# Mutating a minibinder against a DUF1934 protein

The target is a DUF1934 domain-containing protein from Polycladospora coralii.

Target sequence: MIPVKLMIESVIESDEAVNPEVIKQEMTGHLTIQDDEWILRYLEFAGTDEEVRTSVKSNPSQVTVVRKGAISYRQVYRLDRQTTSLIHTMAGETEMVVQTLSYDRQRVGNQGEIELSFYLDNAQERLGKYRLSIKWLEGVEDESA

Starting binder sequence: MSEELKKALKKALKEALHFLLFSSSYSAEEIVELAMLSKKMEELLEKAENEKYEENSEEIEEEAEEAIKEFKKLKKEIEKELEEREEENN

This is the structural model for those sequences.
């Protein structure tokens, strides 16, 4: 396990001349590397009733995101097919369909990056295009204060 | 439901799911509120496209306007909290 500093950015891309909505987050976590597989793990809302554990598993063909806690889901991003996920919260369950448009990853020195773009659909229609960027710096201590 | 209102509802749902699925900077209560609003807006979009619900069109439009208003209010609260956390981290 390698301690990491994570920077995660998610963006809604829009067809309109309105600025895209951007969420940026920083946290610490851990990286495990097994051959071509990279596994990032981090904790959100630590010490609260709504704690969420997240793992991001990347190999050359796909990314699997698992979140467990106040929101729970397993979402797979791969270029060769659409995937489905069931999003579970206290409000119930909803089904989402992901169509991955691009997937790139690189790890150079003590830095790594995973970049995804995808469509997200519900049962009725295309909700929009999203971009997810996960960057990390390896060898950073767990304490982030 | 008017096309303008449908467009606003889709935009709100897209934004709500963005916060719900990809951000961890919220309170536990806000996660629940986002989930409830997302599900409500999704159901309203389904009803808007289904002939079975055309007789309830005015009620559905009122619910959509209310859901969008509730989401915009929640969005402002979340954005304020994110700004406050950034200031503390600087």
């Amino acid at each position: 396990m390698i301690p990491v500093k994570l920077m995660i950015e998610s963006v809604i891309e829009s067809d309109e001349a309105v600025n895209p909505e951007v969420i940026k987050q920083e946290m610490t976590g851990h990286l495990t590397i097994q051959d071509d597989e990279w596994i990032l793990r981090y904790l959100e809302f630590a010490g609260t009733d709504e704690e969420v554990r997240t793992s991001v598993k990347s190999n050359p063909s796909q990314v699997t995101v698992v979140r467990k806690g106040a929101i729970s889901y397993r979402q797979v991003y791969r270029l060769d097919r659409q995937t489905t996920s069931l999003i579970h919260t206290m409000a119930g369950e909803t089904e989402m369909v992901v169509q991955t448009l691009s997937y790139d990853r690189q790890r150079v020195g003590n830095q790594g990056e995973i970049e995804l773009s995808f469509y997200l659909d519900n049962a009725q229609e295309r909700l929009g295009k999203y971009r997810l960027s996960i960057k990390w710096l390896e060898g950073v201590e767990d304490e982030s204060a | 439901m008017s096309e303008e209102l449908k467009k606003a509802l889709k935009k709100a749902l897209k934004e709500a799911l963005h916060f719900l699925l990809f951000s961890s900077s919220y309170s536990a209560e806000e996660i629940v509120e986002l989930a409830m609003l997302s599900k409500k807006m999704e159901e309203l979009l389904e009803k808007a496209e289904n002939e079975k619900y055309e007789e309830n069109s005015e009620e559905i439009e009122e619910e959509a306007e209310e859901a969008i208003k509730e989401f915009k209010k929640l969005k402002k609260e979340i954005e304020k909290e994110l700004e406050e956390r950034e200031e503390e981290n600087n």

Every structure and binding outcome here comes from computation, and nothing has been measured.

## Mutant 1

True or false: Leu21Met with Glu79Lys would boost the binder's predicted affinity.

Result: False; predicted affinity stays level, and the starting design remains the baseline, the best binder so far. In the binder's first helix, Met21 keeps leucine's contacts with target Arg67, Tyr73 and Ile87 and also reaches Met96 and Leu120. In the third helix, Lys79 turns repulsion from target Glu21 into a salt bridge. Lost backbone hydrogen bonds to target Gln25 may offset these gains.

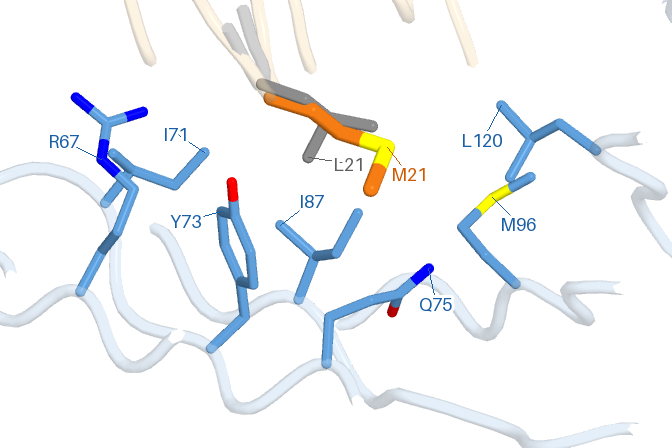
Leu21Met near target Tyr73, Ile87, Met96 and Leu120, with the old side chain gray, the new one orange and target residues blue. Each close-up shows one of several predicted models, with close polar atoms joined by dashes; the discussion ignores those that don't recur across predictions.

## Mutant 2

If Leu13Phe, Phe19His and Glu42Tyr were made, would predicted binding suffer?

Result: Yes, it would. In the baseline, first-helix Leu13 and Phe19 rest against target Leu127 and Ile23, while second-helix Glu42 hydrogen-bonds to target Asn122. The mutant cannot be placed reliably on the target, so the cause is unclear.

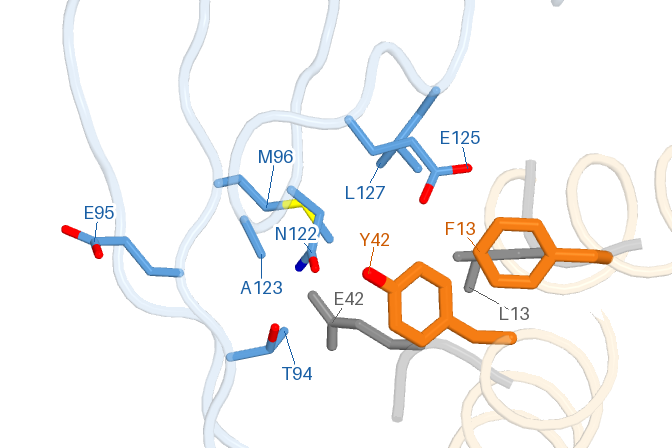
Glu42Tyr and Leu13Phe near target Thr94, Asn122 and Leu127.

## Mutant 3

Do Leu20Lys and Glu42Asn make this a weaker binder in the prediction?

Result: Yes, it is predicted to be far weaker, with no trustworthy bound arrangement. First-helix Leu20 normally touches target Ile71, a hydrophobic partner that may suit a charge poorly. Position 42 changes too, so lysine cannot be blamed alone.

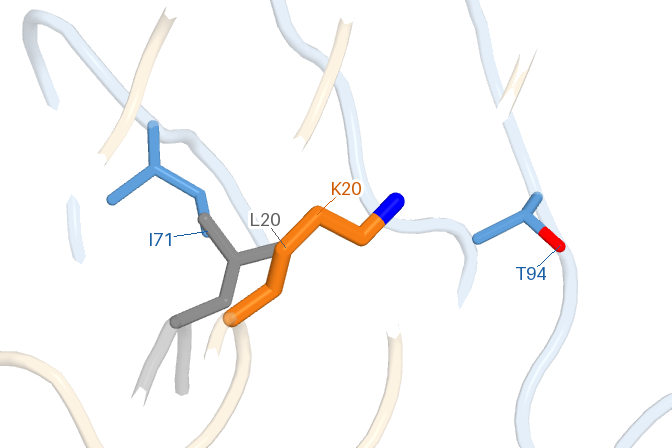
Leu20Lys near target Ile71 and Thr94.

## Mutant 4

Do His18Phe, Leu21Met and Glu42Ile help or hurt?

Result: Neither, by prediction. First-helix Phe18 gives up histidine's hydrogen bonds to target Ser10 but still lies against Ile12, Ile23 and Tyr130. Ile42 touches target Asn122 without bonding to it, and Met21 repeats leucine's contacts. The lost hydrogen bonds appear dispensable.

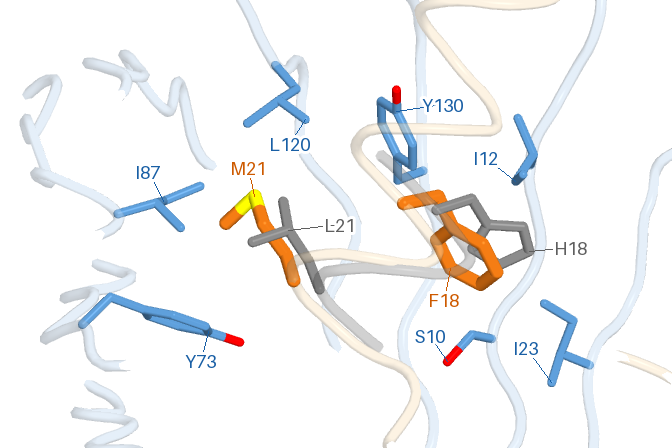
His18Phe and Leu21Met among target Ser10, Ile12, Tyr73 and Tyr130.

## Mutant 5

Are His18Phe, Phe19Tyr and Glu79Asp expected to increase affinity?

Result: No; no real change is expected. Phe18 again drops the bonds to target Ser10, this time spreading toward Glu21 and Val22. Tyr19 preserves the ring against target Ile23. The shorter Asp79 withdraws from target Glu21, with no evident net benefit.

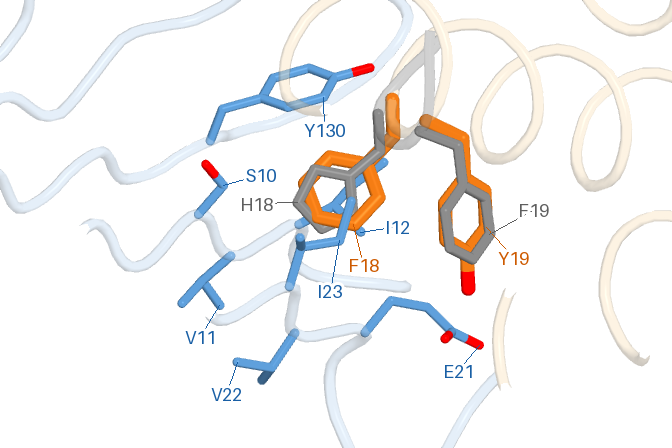
His18Phe and Phe19Tyr near target Ser10, Ile12, Val22 and Ile23.

## Mutant 6

If Ser23Thr, Ser24Arg and Glu79Lys were adopted, would they be worth keeping?

Result: Not especially; predicted binding barely changes. In the loop after the binder's first helix, Thr23 loses serine's hydrogen bond to target Gln25, and Arg24 loses side-chain bonds to Gln25 and Glu44. Lys79 forms its salt bridge with target Glu21, perhaps compensating.

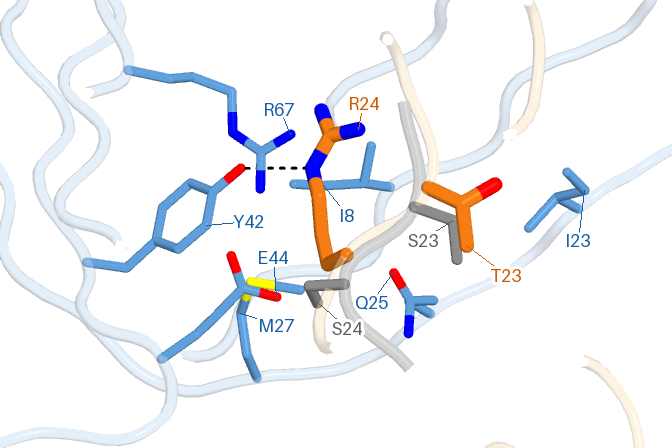
Ser24Arg and Ser23Thr near target Ile23, Gln25 and Glu44.

## Mutant 7

True or false: Tyr26Glu, Ala28Lys and Glu49Lys would boost predicted affinity.

Result: True, predicted affinity goes up, and this becomes the baseline. In the second helix, Lys28 extends alanine's contact with target Glu50 into hydrogen bonding with Asp49 and Glu50. Lys49 replaces repulsion from target Glu125 with a salt bridge. Loop residue Glu26 only grazes target Phe45, where tyrosine rested. Better pairing with acidic loops is a plausible reason, though no mutation is tested alone.

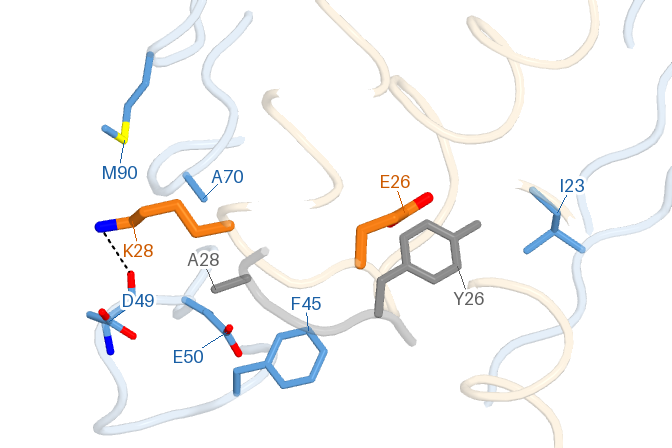
Ala28Lys and Tyr26Glu near target Phe45, Asp49, Glu50 and Ala70.

## Mutant 8

If Ser23Glu and Glu42Tyr were made, would predicted binding suffer?

Result: Yes, it would. Glu23 still touches target Ile23, but now with a charged side chain. Tyr42 trades target Ala123 for Thr94 and a bond to the Glu95 backbone. Meanwhile, binder Phe22 and Lys39 lose hydrogen bonds to target Gln25 and Glu93. Either mutation could be responsible.

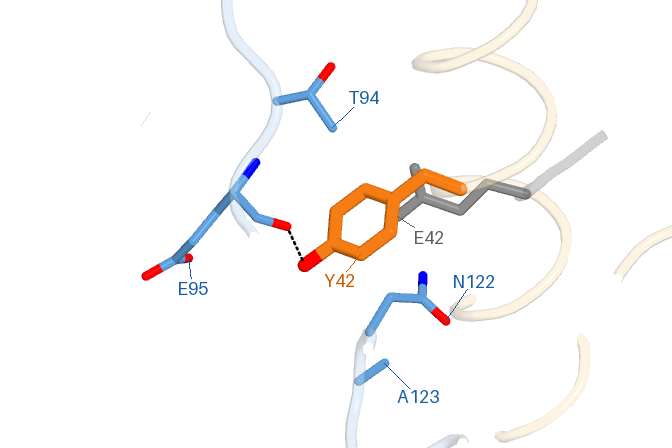
Glu42Tyr near target Thr94, Glu95, Asn122 and Ala123.

## Mutant 9

Do His18Arg and Phe19Tyr make the binder weaker in the prediction?

Result: No, predicted binding is essentially unchanged. Arg18 exchanges histidine's bonds to target Ser10 and contact with Tyr130 for a salt bridge to Glu21. Its long stem still lies along target Ile12 and Ile23, which may explain the tolerance. Tyr19 stays against target Ile23.

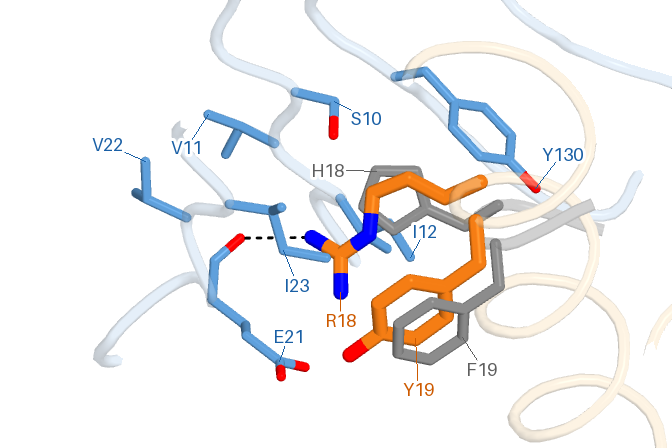
His18Arg and Phe19Tyr near target Ser10, Ile12, Glu21 and Ile23.

## Mutant 10

Do Glu15His and Phe22Gln help or hurt?

Result: They hurt predicted binding. Both sit in the first helix. His15 keeps glutamate's contacts with target Ile12 and Glu21 without the repulsion. Gln22 hydrogen-bonds to target Ser10 but abandons Phe118 and Leu132. Losing the ring's hydrophobic contacts is the likelier cost.

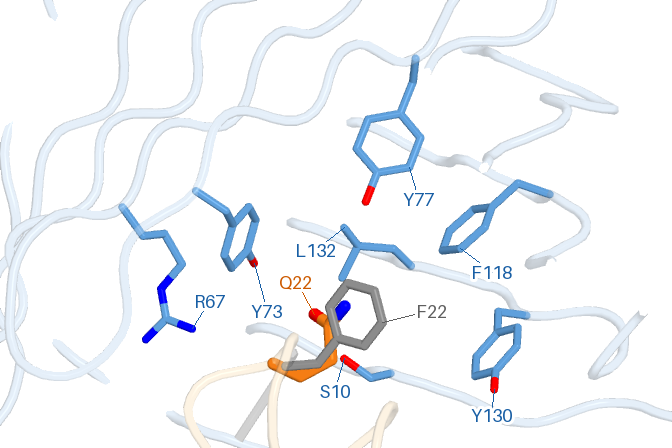
Phe22Gln near target Ser10, Phe118 and Leu132.

## Mutant 11

Are Leu20Gly, Glu42Met and Glu46Gln expected to increase affinity?

Result: No; little change is expected. Gly20 keeps only a trace of leucine's contact with target Ile71, while Met42 gains target Thr94 and Met96. Second-helix Gln46 brushes target Ala123, where glutamate had no stable partner. Leucine's bulk at position 20 may be dispensable, or methionine may make up for it.

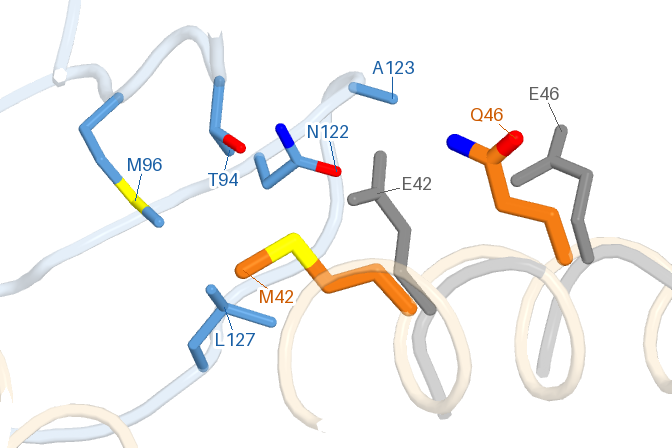
Glu42Met and Glu46Gln near target Thr94, Met96, Asn122 and Ala123.

## Mutant 12

If Glu15Tyr and Glu42His were adopted, would they be worth keeping?

Result: No, predicted binding declines. Tyr15 shifts from target Glu21 toward Ile23, and His42 keeps target Ala123 but loses Asn122. Binder His18 and Lys39 lose hydrogen bonds to the target's backbone. Both mutants that replace Glu15 fare worse despite removing repulsion, although each carries another mutation.

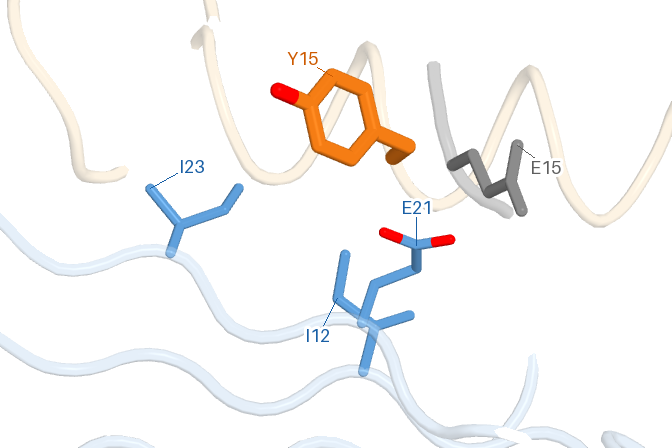
Glu15Tyr near target Ile12, Glu21 and Ile23.

## Mutant 13

True or false: Lys14Arg with His18Leu would boost predicted affinity.

Result: True, predicted affinity rises, giving a new baseline. First-helix Arg14 retains lysine's backbone bond to target Tyr130 and adds a bond to the Leu127 backbone. Leu18 gives up the bonds to target Ser10 but nestles against Ile12, Ile23 and Tyr130. Leucine plausibly suits these largely nonpolar neighbors, though arginine may supply the gain.

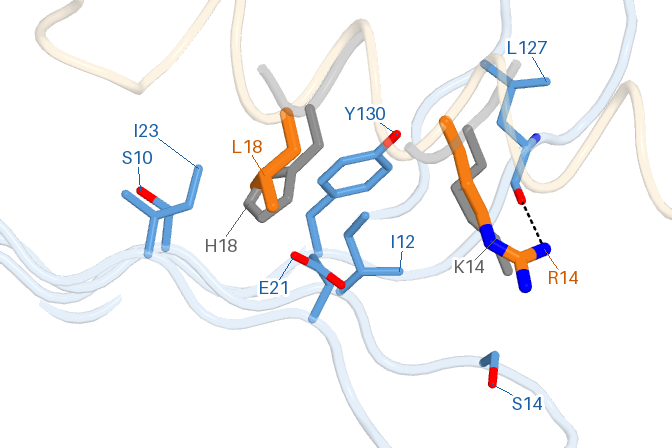
His18Leu and Lys14Arg among target Ser10, Ile12, Ile23, Leu127 and Tyr130.

## Mutant 14

If Leu18Asp, Phe22Ile and Val32Asn were made, would predicted binding suffer?

Result: Yes, severely. Asp18 hydrogen-bonds to target Tyr130 but loses Ile23 and brings a negative charge close to Glu21. Ile22 slides toward target Ile12 and Tyr130, leaving Phe118 and Leu132. Second-helix Asn32 keeps valine's contact with target Met90, but is polar. Several hydrophobic contacts probably deteriorate together.

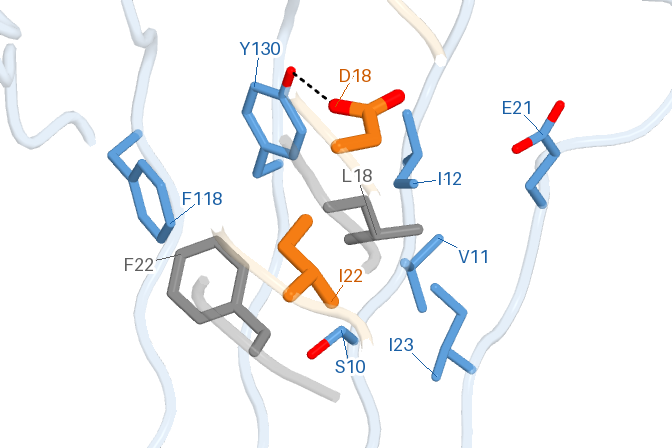
Phe22Ile and Leu18Asp near target Ile12, Glu21, Phe118 and Tyr130.

## Mutant 15

Do Lys6Phe and Asn90Ser make the binder weaker in the prediction?

Result: No, it is predicted to be stronger, and both enter the baseline. Early in the first helix, Phe6 meets target Glu125, whereas lysine had no lasting contact. The binder's last residue stays clear of the target as either asparagine or serine. These contacts explain little of the gain.

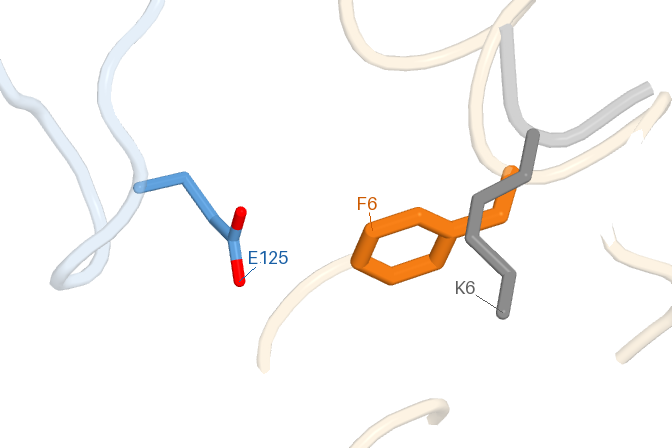
Lys6Phe beside target Glu125.

## Mutant 16

Do Leu17Ala, Leu21Met and Lys39Leu help or hurt?

Result: They help predicted binding and are carried forward. First-helix Ala17 gives up leucine's contact with target Asn122 and only skims nearby hydrophobic residues. Met21 swaps target Met96 for Leu120. Second-helix Leu39 trades a bond to the target's Glu93 backbone for a snug position against Ala91, Gly92 and Thr94. Earlier Met21 mutants stay level, so the gain probably involves its companions.

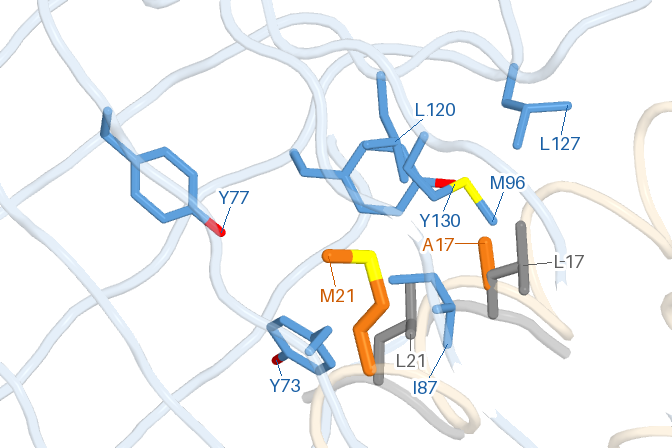
Leu21Met and Leu17Ala among target Tyr73, Ile87, Met96 and Leu120.

## Mutant 17

Are Glu42Phe and Glu79Lys expected to increase affinity?

Result: No; about the same affinity is expected, and the baseline stands. Phe42 replaces a hydrogen bond to target Thr94 with broad contact across Thr94, Met96, Asn122 and Leu127. Lys79 again pairs with target Glu21. Binder Arg14 loses its bond to target Leu127, which may cancel some of the benefit.

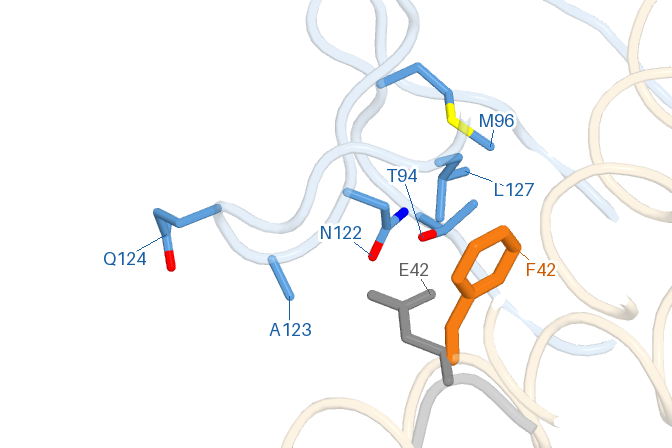
Glu42Phe near target Thr94, Met96, Asn122 and Leu127.

## Mutant 18

If Ser23Gly, Ile31Asn and Glu86Tyr were adopted, would they be worth keeping?

Result: Yes, predicted binding improves, and all are kept. Gly23 preserves the backbone bond to target Arg67, which needs no side chain. Second-helix Asn31 gives up target Ile71 but keeps Ala70 and hydrogen-bonds to Glu50. Third-helix Tyr86 extends from target Lys24 across Gln25 and Glu26, while binder Asn89 gains a bond to target Lys5. Engaging more of this edge may help.

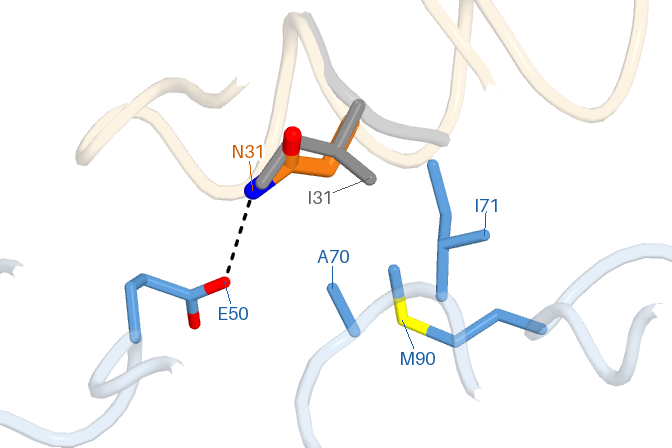
Ile31Asn near target Glu50, Ala70 and Ile71.

## What this target wants

Mutant 18 is the best design overall, predicted to bind far better than the start, with a confidently modelled interface. It carries the mutations of mutants 7, 13, 15, 16 and 18.

Final binder sequence: MSEELFKALKKALREAALFLMFGSSESKEENVELAMLSLKMEELLEKAKNEKYEENSEEIEEEAEEAIKEFKKLKKEIEKELEERYEENS

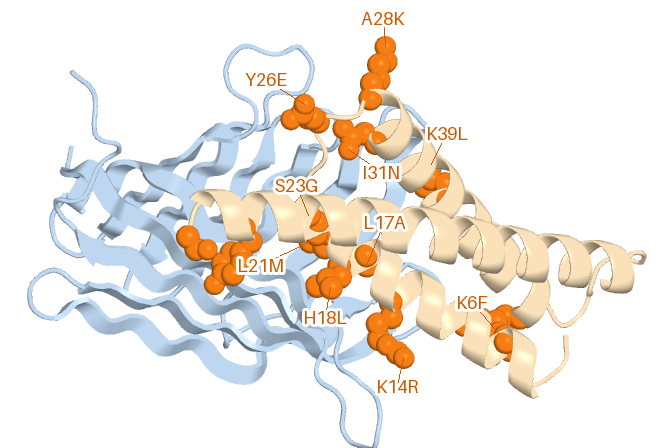
The final complex, with the target pale blue, the binder pale orange and side chains that differ from the start as orange spheres.

The predictions favor a hydrophobic first helix laid across the target's strands. Binder Leu18 covers target Ile12, Ile23 and Tyr130, methionine or leucine at 21 meets target Tyr73 and Ile87, and Phe22 reaches target Phe118 and Leu132. Binder Arg14 secures this patch through hydrogen bonds to the target's backbone.

Around that core, they favor Lys28 and Asn31 near target Glu50, Lys49 opposite target Glu125, Leu39 against target residues 91 to 94, and Tyr86 along target residues 24 to 26. These arrive in groups, so their individual worth is uncertain.

The predictions argue against replacing binder Phe22 or Glu15, and against aspartate at 18, lysine at 20 or glutamate at 23, though each is seen only alongside other mutations. Extra contact is no guarantee either: no mutant with a new side chain at binder position 42 or 79 improves predicted binding.